The binder covers a largely hydrophobic strip on a cell division protein from Erysipelothrix. The strip runs from a loop rich in aromatic residues along the side of a helix edged with acidic ones, and two binder helices lie against it. The structures and binding outcomes described here all come from computation, and none has been measured.

Target sequence: MAQKLTVDMILNKEFHIDFKGYNAQEVDAFLDDVMKDYEAFQEIIAEQKTLLDRYEETLSNQKRMILEYEGKHRAVKDVQPTVSYVDLLKRVTKLEDEVFNNK

Starting binder: SGGEDEEEAEAERRAALRGFNRALKRSLVEALQNGDRSLLLNARRLAGYIVEGVEPPEEEQERIVRETPSLRPLVDAANEAMRASQ

The two are predicted to dock like this:
């Protein structure tokens, strides 16, 4: 969602003033743009929070999957369980990057 | 001499309105940076009174300062601008 105003644009905005005062249309249009930017920022913040919650859930699930995998291979008496853990972590990281970068 | 008095009064009014503009812009930036919707809405309401050339009612001023204390300078600037407009 495109931002209409930067902080510098707001601070540098000059309103026309004549003997009657402000131009109401100019002031209303500017304030409408400020309100639209506020709402857009709130939407971005909400989306980012949702994404963070999903990442936390995915990480928790992957940790559980790693523990289950290591439990099964411990019963077979495999001598290299740490290699499996590293491989799974690399796969989780790759999947997170693909999801994050494909947006 | 009447021309000079009118010219000075108009200059005083424009200076007061520029002061309000500065306070308004600072309040809008503060509201955006803090995500404060009440601050935005109250600042906009004050601007509405100034655009109409009307002093904000005393009850409105008290409510705005109670709800959004950081807008006290903007309320003061609004009153100064309306006093200069006579």

Each round makes a swap or a pair of swaps in the binder and compares the result with the reference, meaning the best design so far.

Round 1 tries L17E/D36A, and the variant is predicted to bind much more weakly than the start. L17, on the binder's first helix, rests against target I17 and Y22, while D36, in the connecting loop, only grazes target Y38. The variant cannot be placed reliably on the target. Putting a charge against a hydrophobic patch is a plausible cause, but the two swaps are not tested separately.

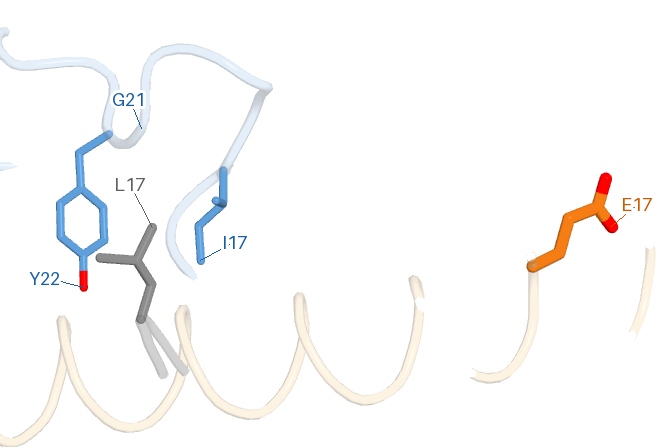
L17E laid onto the earlier design's pose, with the old side chain in gray, the new one in orange, and target I17, G21 and Y22 in blue. Only one of the repeated predictions is pictured each time, with dashes for its possible hydrogen bonds; the text follows the consensus of the predictions, so the two can differ.

Round 2 tries I50M, which is predicted to bind much more tightly and becomes the reference. On the binder's second helix, isoleucine and methionine both lean on target Y22, so the contacts alone don't explain the gain. The longer, unbranched methionine may fit the ring more comfortably.

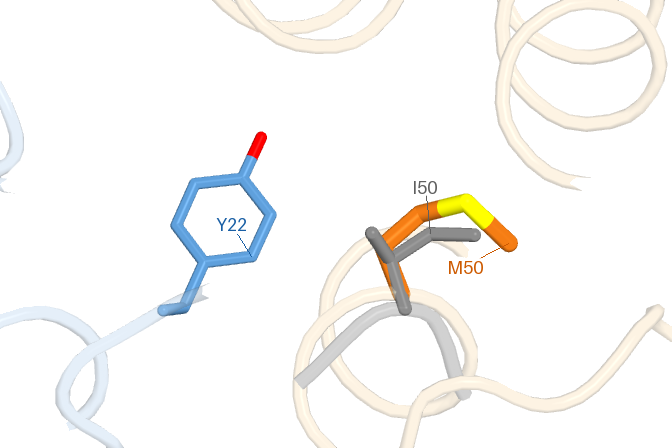
I50M beside target Y22.

With L17H in round 3, the binder is predicted to bind more weakly. Histidine keeps leucine's contacts with target I17 and Y22, and its backbone hydrogen bonds to that tyrosine, although binder V51 loses touch with it. The more polar ring is probably a poorer match for this greasy patch, and leucine stays.

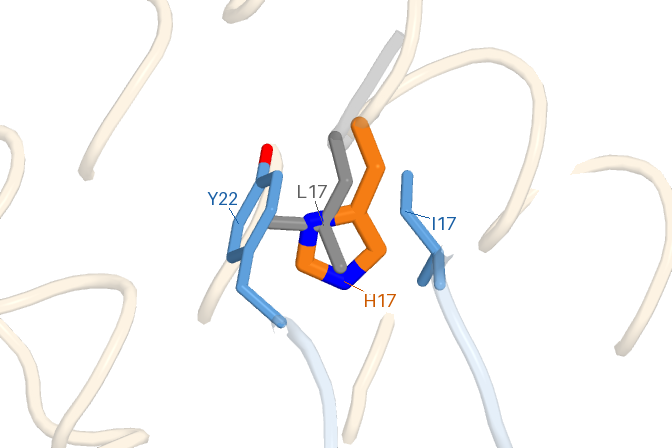
L17H with target I17 and Y22.

In round 4, R14E leaves predicted binding about where it was. Arginine and glutamate each only brush target I17, which may be why reversing the charge matters so little. The swap is not kept.

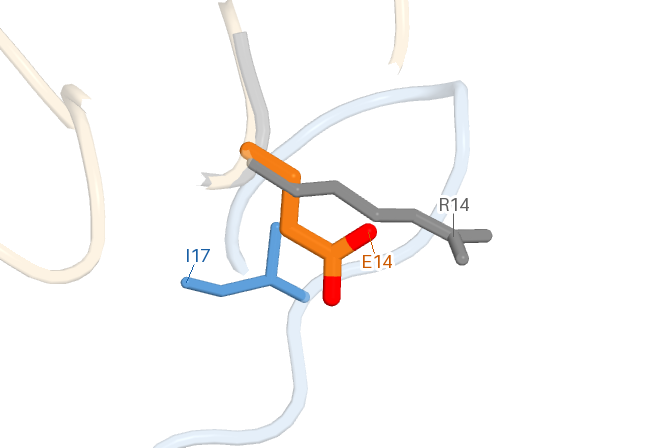
R14E near target I17.

Round 5 makes L40I, and the result is predicted to bind far more weakly. Leucine on the second helix sits against target M35 and Y38, whereas the isoleucine variant has no dependable bound arrangement. Since the two residues are the same size, shape is the likely issue: isoleucine branches next to the backbone, which shifts its bulk and suits a helix less well.

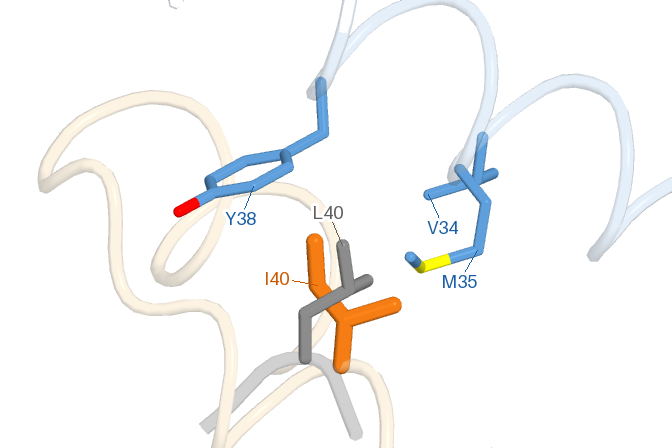
L40I among target V34, M35 and Y38.

V51W, in round 6, is also predicted to bind much more weakly. Valine fits against target Y22, A24 and V27, where the target's loop runs into its helix. With tryptophan the binder's position is uncertain, so there are no new contacts to read, but the large ring may simply lack room.

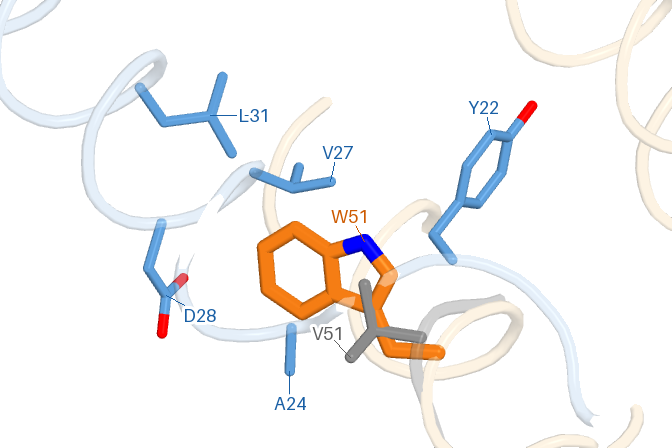
V51W with target Y22, A24, V27, D28 and L31.

Round 7 tests V51M at the same position, and it is predicted to bind far more weakly. Methionine retains target Y22, A24 and V27 and also reaches target D28, so touching more residues is no guarantee of a better fit. Taken with tryptophan, this suggests a site suited to a compact side chain.

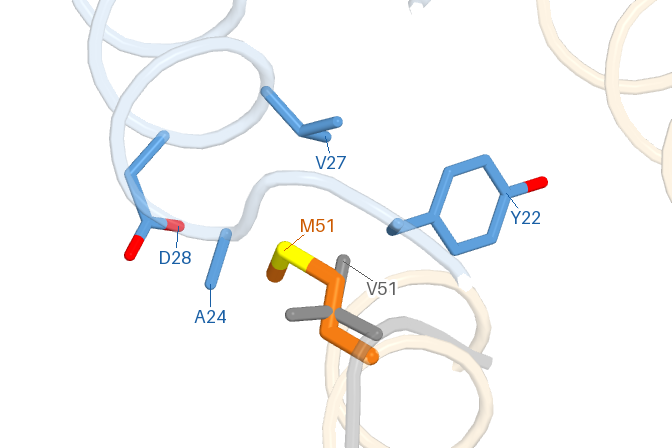
V51M with target Y22, A24, V27 and D28.

Round 8 combines L17F/K25A, a pair predicted to bind more tightly, and both swaps join M50 in the reference. Phenylalanine keeps target I17 and Y22, adds target G21, and hydrogen bonds to the tyrosine through its backbone. Alanine still touches target I10 and L11 but gives up lysine's contact with target K13 and its hydrogen bonds to the target backbone at L11 and K13.

Nearby, binder F20 gains contact with target Y22, while the side chains of binder N21 and V51 lose it. Binder R14 and N21 form new hydrogen bonds to the target backbone at I17 and K13, respectively. The first helix may be settling better along the loop, but neither swap can be credited alone.

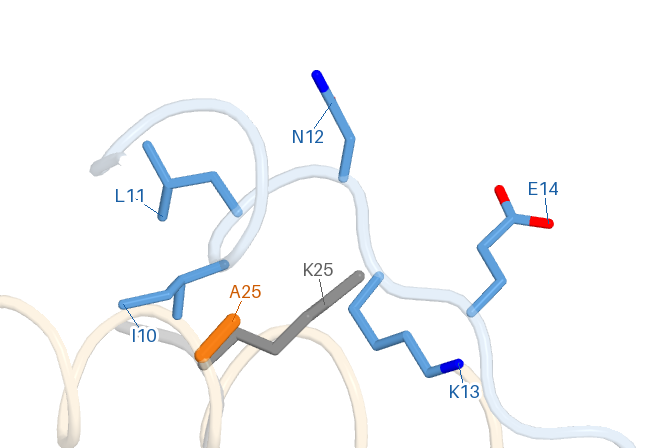
K25A beside target I10, L11, N12, K13 and E14.

For R13M in round 9, predicted binding is essentially unchanged. Arginine lies against target F19 and hydrogen bonds to the backbone of target D18. Methionine drops that bond but touches both target I17 and F19, perhaps an even trade. The reference keeps R13.

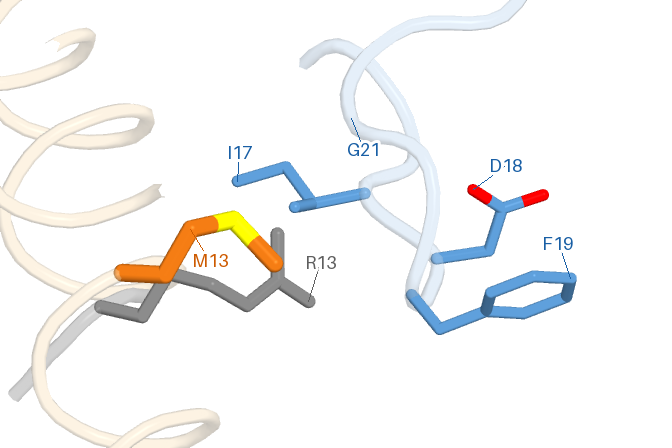
R13M with target I17, D18, F19 and G21.

Round 10 pairs N21S/G35L and is predicted to bind about as tightly as the reference. Serine gives up asparagine's hydrogen bonds to the target backbone at K13 and F15, and its side chain bonds to target Y22 instead. Binder positions 21 and 24 both lose their packing against target F15. In the binder's loop, leucine reaches target Y38, F41 and I45, where glycine made hardly any contact. The added coverage brings no net gain, and neither swap is kept.

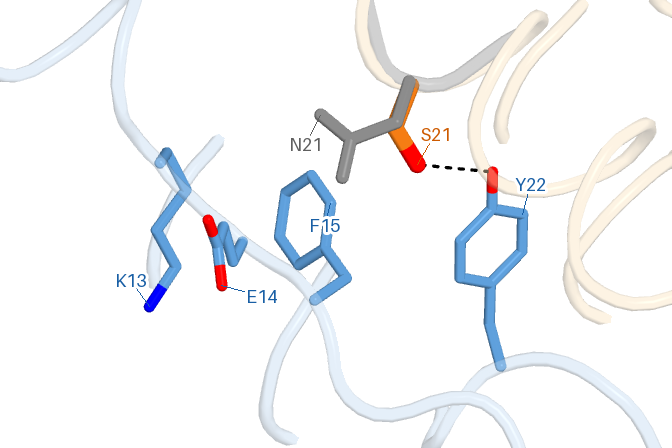
N21S with target K13, E14, F15 and Y22.

Round 11 brings R13L/L32F, predicted to bind much more weakly. Leucine loses arginine's hold on target D18 and F19 and finds no stable replacement. Phenylalanine keeps the contacts of binder L32 with target V34, Y38 and F41 and adds target D37. The binder backbone at G35 and R37 gains hydrogen bonds to target Y38, while binder R14 and N21 lose bonds to the target's loop. This could reflect a helix tilting away from that loop, with either swap or both responsible.

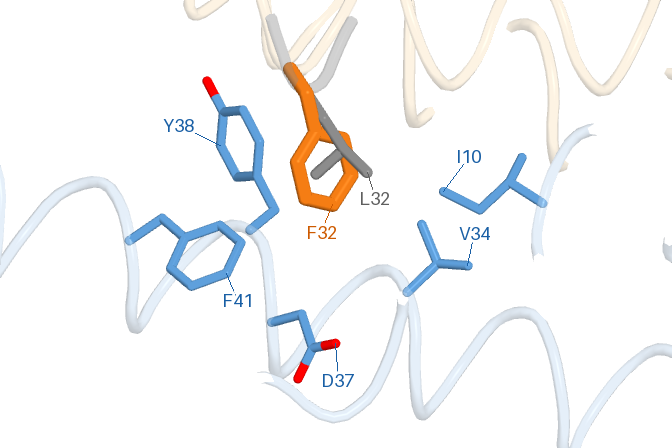
L32F among target I10, V34, D37, Y38 and F41.

In round 12, F17S/L40A is predicted to bind far more weakly. Binder F17 covers target I17, G21 and Y22, and binder L40 covers target M35 and Y38. With both shortened, no trustworthy complex emerges. Lost hydrophobic packing is the likely reason, though each swap's share is unknown.

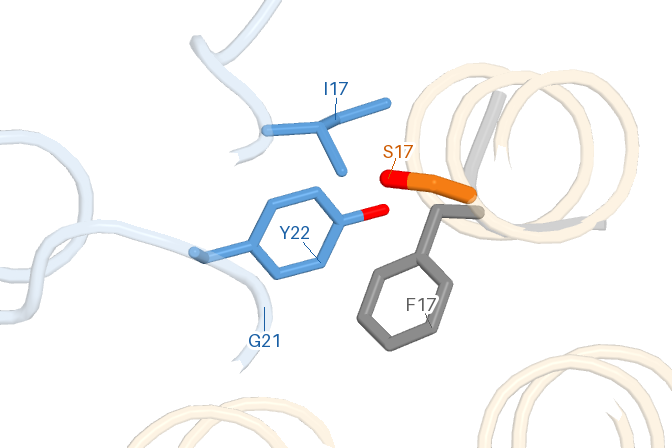
F17S laid onto the earlier design's pose, with target I17, G21 and Y22.

Round 13 takes N21S alone, with no appreciable change in predicted binding. Serine again exchanges bonds to the target backbone at K13 and F15 for a side-chain bond to target Y22. Binder L24 loses its packing against target F15, as does binder R14 against target I17. Asparagine stays, and comparison with round 10 suggests that G35L had little effect there.

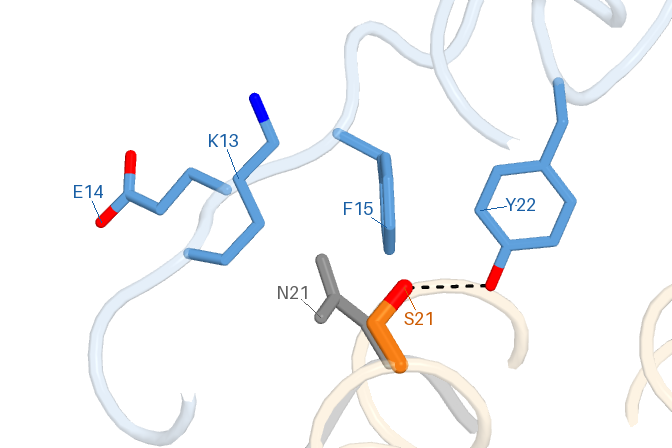
N21S beside target K13, E14, F15 and Y22.

R13M/L32M, in round 14, is predicted to bind on a par with the reference and is not adopted. Binder M13 again trades the bond to target D18 for contact with target I17, while keeping target F19. Binder M32 retains target V34, Y38 and F41 and adds target D37, and the backbone bonds to Y38 seen in round 11 return. Here, though, binder R14 and N21 keep their hydrogen bonds, perhaps because flexible methionines are easier to accommodate.

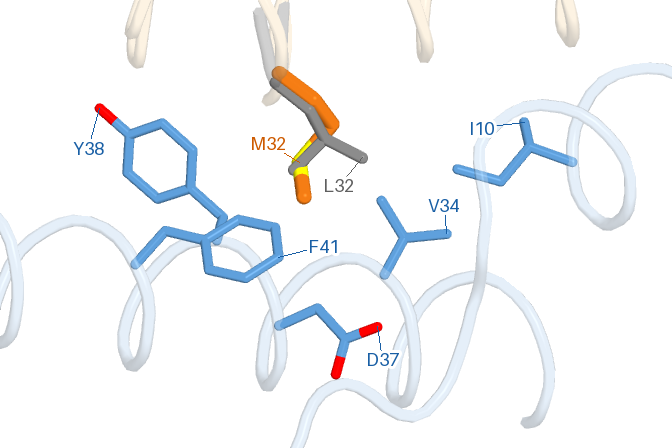
L32M among target I10, V34, D37, Y38 and F41.

Round 15 introduces M50W, and the binder is predicted to bind much more weakly. Tryptophan still meets target Y22, and the backbone of binder R37 gains a bond to target Y38, but binder N21 loses hydrogen bonds to target F15 and Y22. Isoleucine, methionine and tryptophan all touch the same tyrosine, so methionine's advantage probably lies in its slim, adaptable shape.

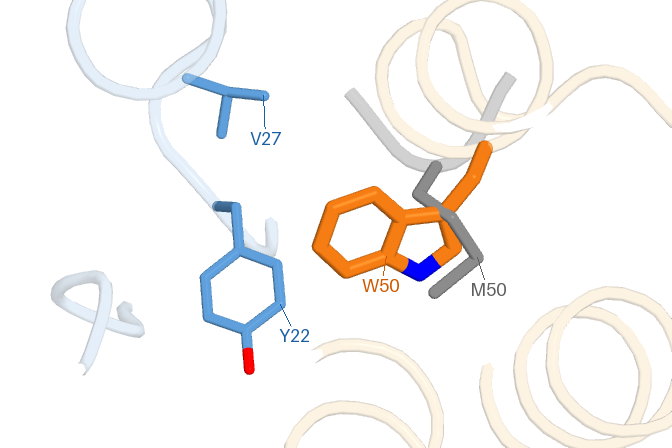
M50W with target Y22 and V27.

After A47M in round 16, predicted binding holds steady. Alanine scarcely reaches target V27 and L31, whereas methionine contacts both, along with target F15 and Y22. Binder L24 meanwhile loses target F15, so the new packing may partly replace what was already there. Alanine is retained.

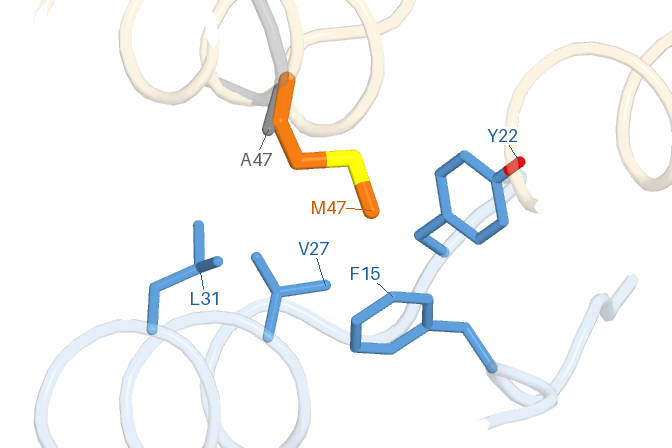
A47M among target F15, Y22, V27 and L31.

Round 17 repeats R14E on the current reference, and again it is predicted to bind about equally well. This time arginine rests on target I17 and hydrogen bonds to its backbone, while glutamate only skims it. Those contacts apparently contribute little, and the reference is unchanged.

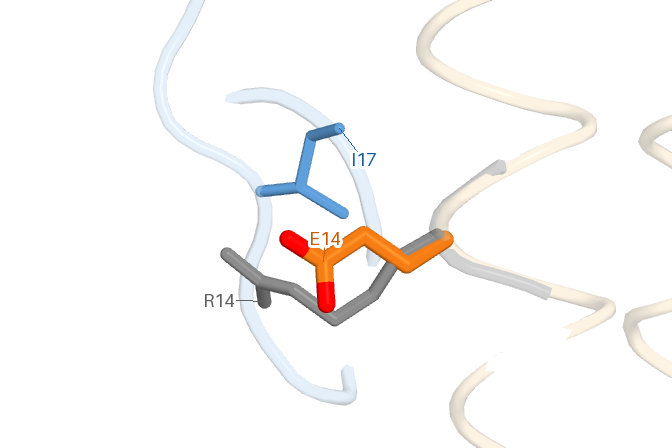
R14E beside target I17.

In round 18, R37Y makes no real difference to predicted binding and is set aside. Tyrosine keeps target Y38 and trades the salt bridge with target E39 for contact with target M35, which binder L41 loses. Binder R44 also drops its bond to the backbone of target L31. In return, binder E52 pairs with target K20, binder V51 regains target Y22, and the backbone of binder G35 bonds to target Y38. The gains and losses seem to cancel.

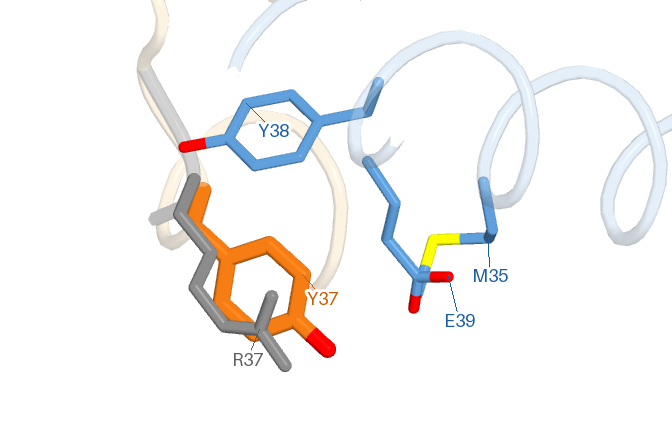
R37Y with target M35, Y38 and E39.

Round 19 tests N21D, which is predicted to bind much as the reference does and is not carried forward. Aspartate touches target E14 and hydrogen bonds to target Y22, replacing asparagine's bonds to the target backbone at K13 and F15. Binder R14 lets go of target I17, and binder F17 loses its backbone bond to target Y22. Binder R13, R18 and G35 gain interactions with target F19, E14 and Y38, respectively. The polar network appears able to rearrange at little cost.

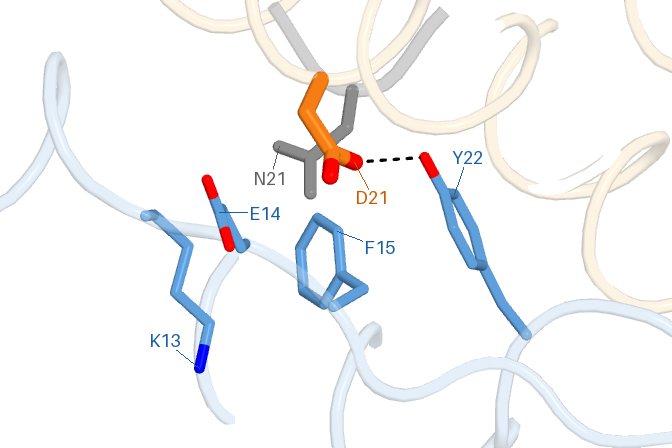
N21D with target K13, E14, F15 and Y22.

The best design overall is the reference from round 8. It carries L17F/K25A/I50M, has a confidently modelled interface, and is predicted to bind much more tightly than the start.

Final binder: SGGEDEEEAEAERRAAFRGFNRALARSLVEALQNGDRSLLLNARRLAGYMVEGVEPPEEEQERIVRETPSLRPLVDAANEAMRASQ

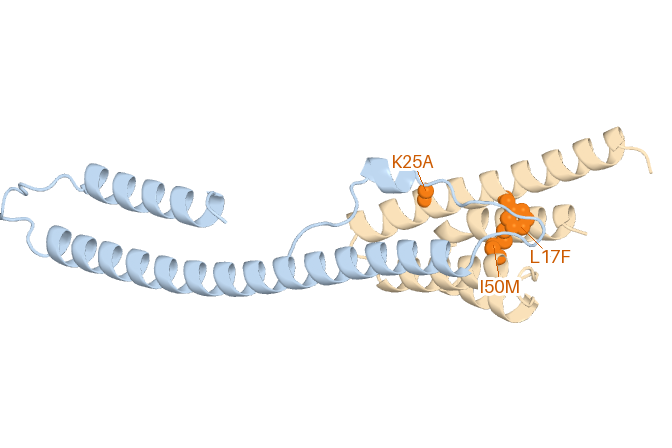
The whole final complex, with the target in pale blue, the binder in pale orange, and the side chains that differ from the start as orange spheres.

For this target, the predictions favor hydrophobic side chains of closely matched shape at both ends of the strip. Around target Y22, that means a flexible methionine at binder position 50, a compact valine at 51, and a sizeable nonpolar residue at 17, where phenylalanine does best in combination with alanine at 25. Against target M35 and Y38, they favor leucine at binder position 40. Binder L28, V29 and L32 cover the adjoining hydrophobic surface, and binder R44 pairs with target D28 and D32, although of these only position 32 is varied.

There is more freedom at binder positions 13, 14, 21, 37 and 47, where the single swaps tried rearrange contacts without moving predicted binding. The predictions argue against polar residues at binder position 17, isoleucine at 40 or 50, tryptophan at 50, long or bulky side chains at 51, and the pairs R13L/L32F and F17S/L40A. On this surface, they favor a side chain that fits its site over one that merely reaches more of the target.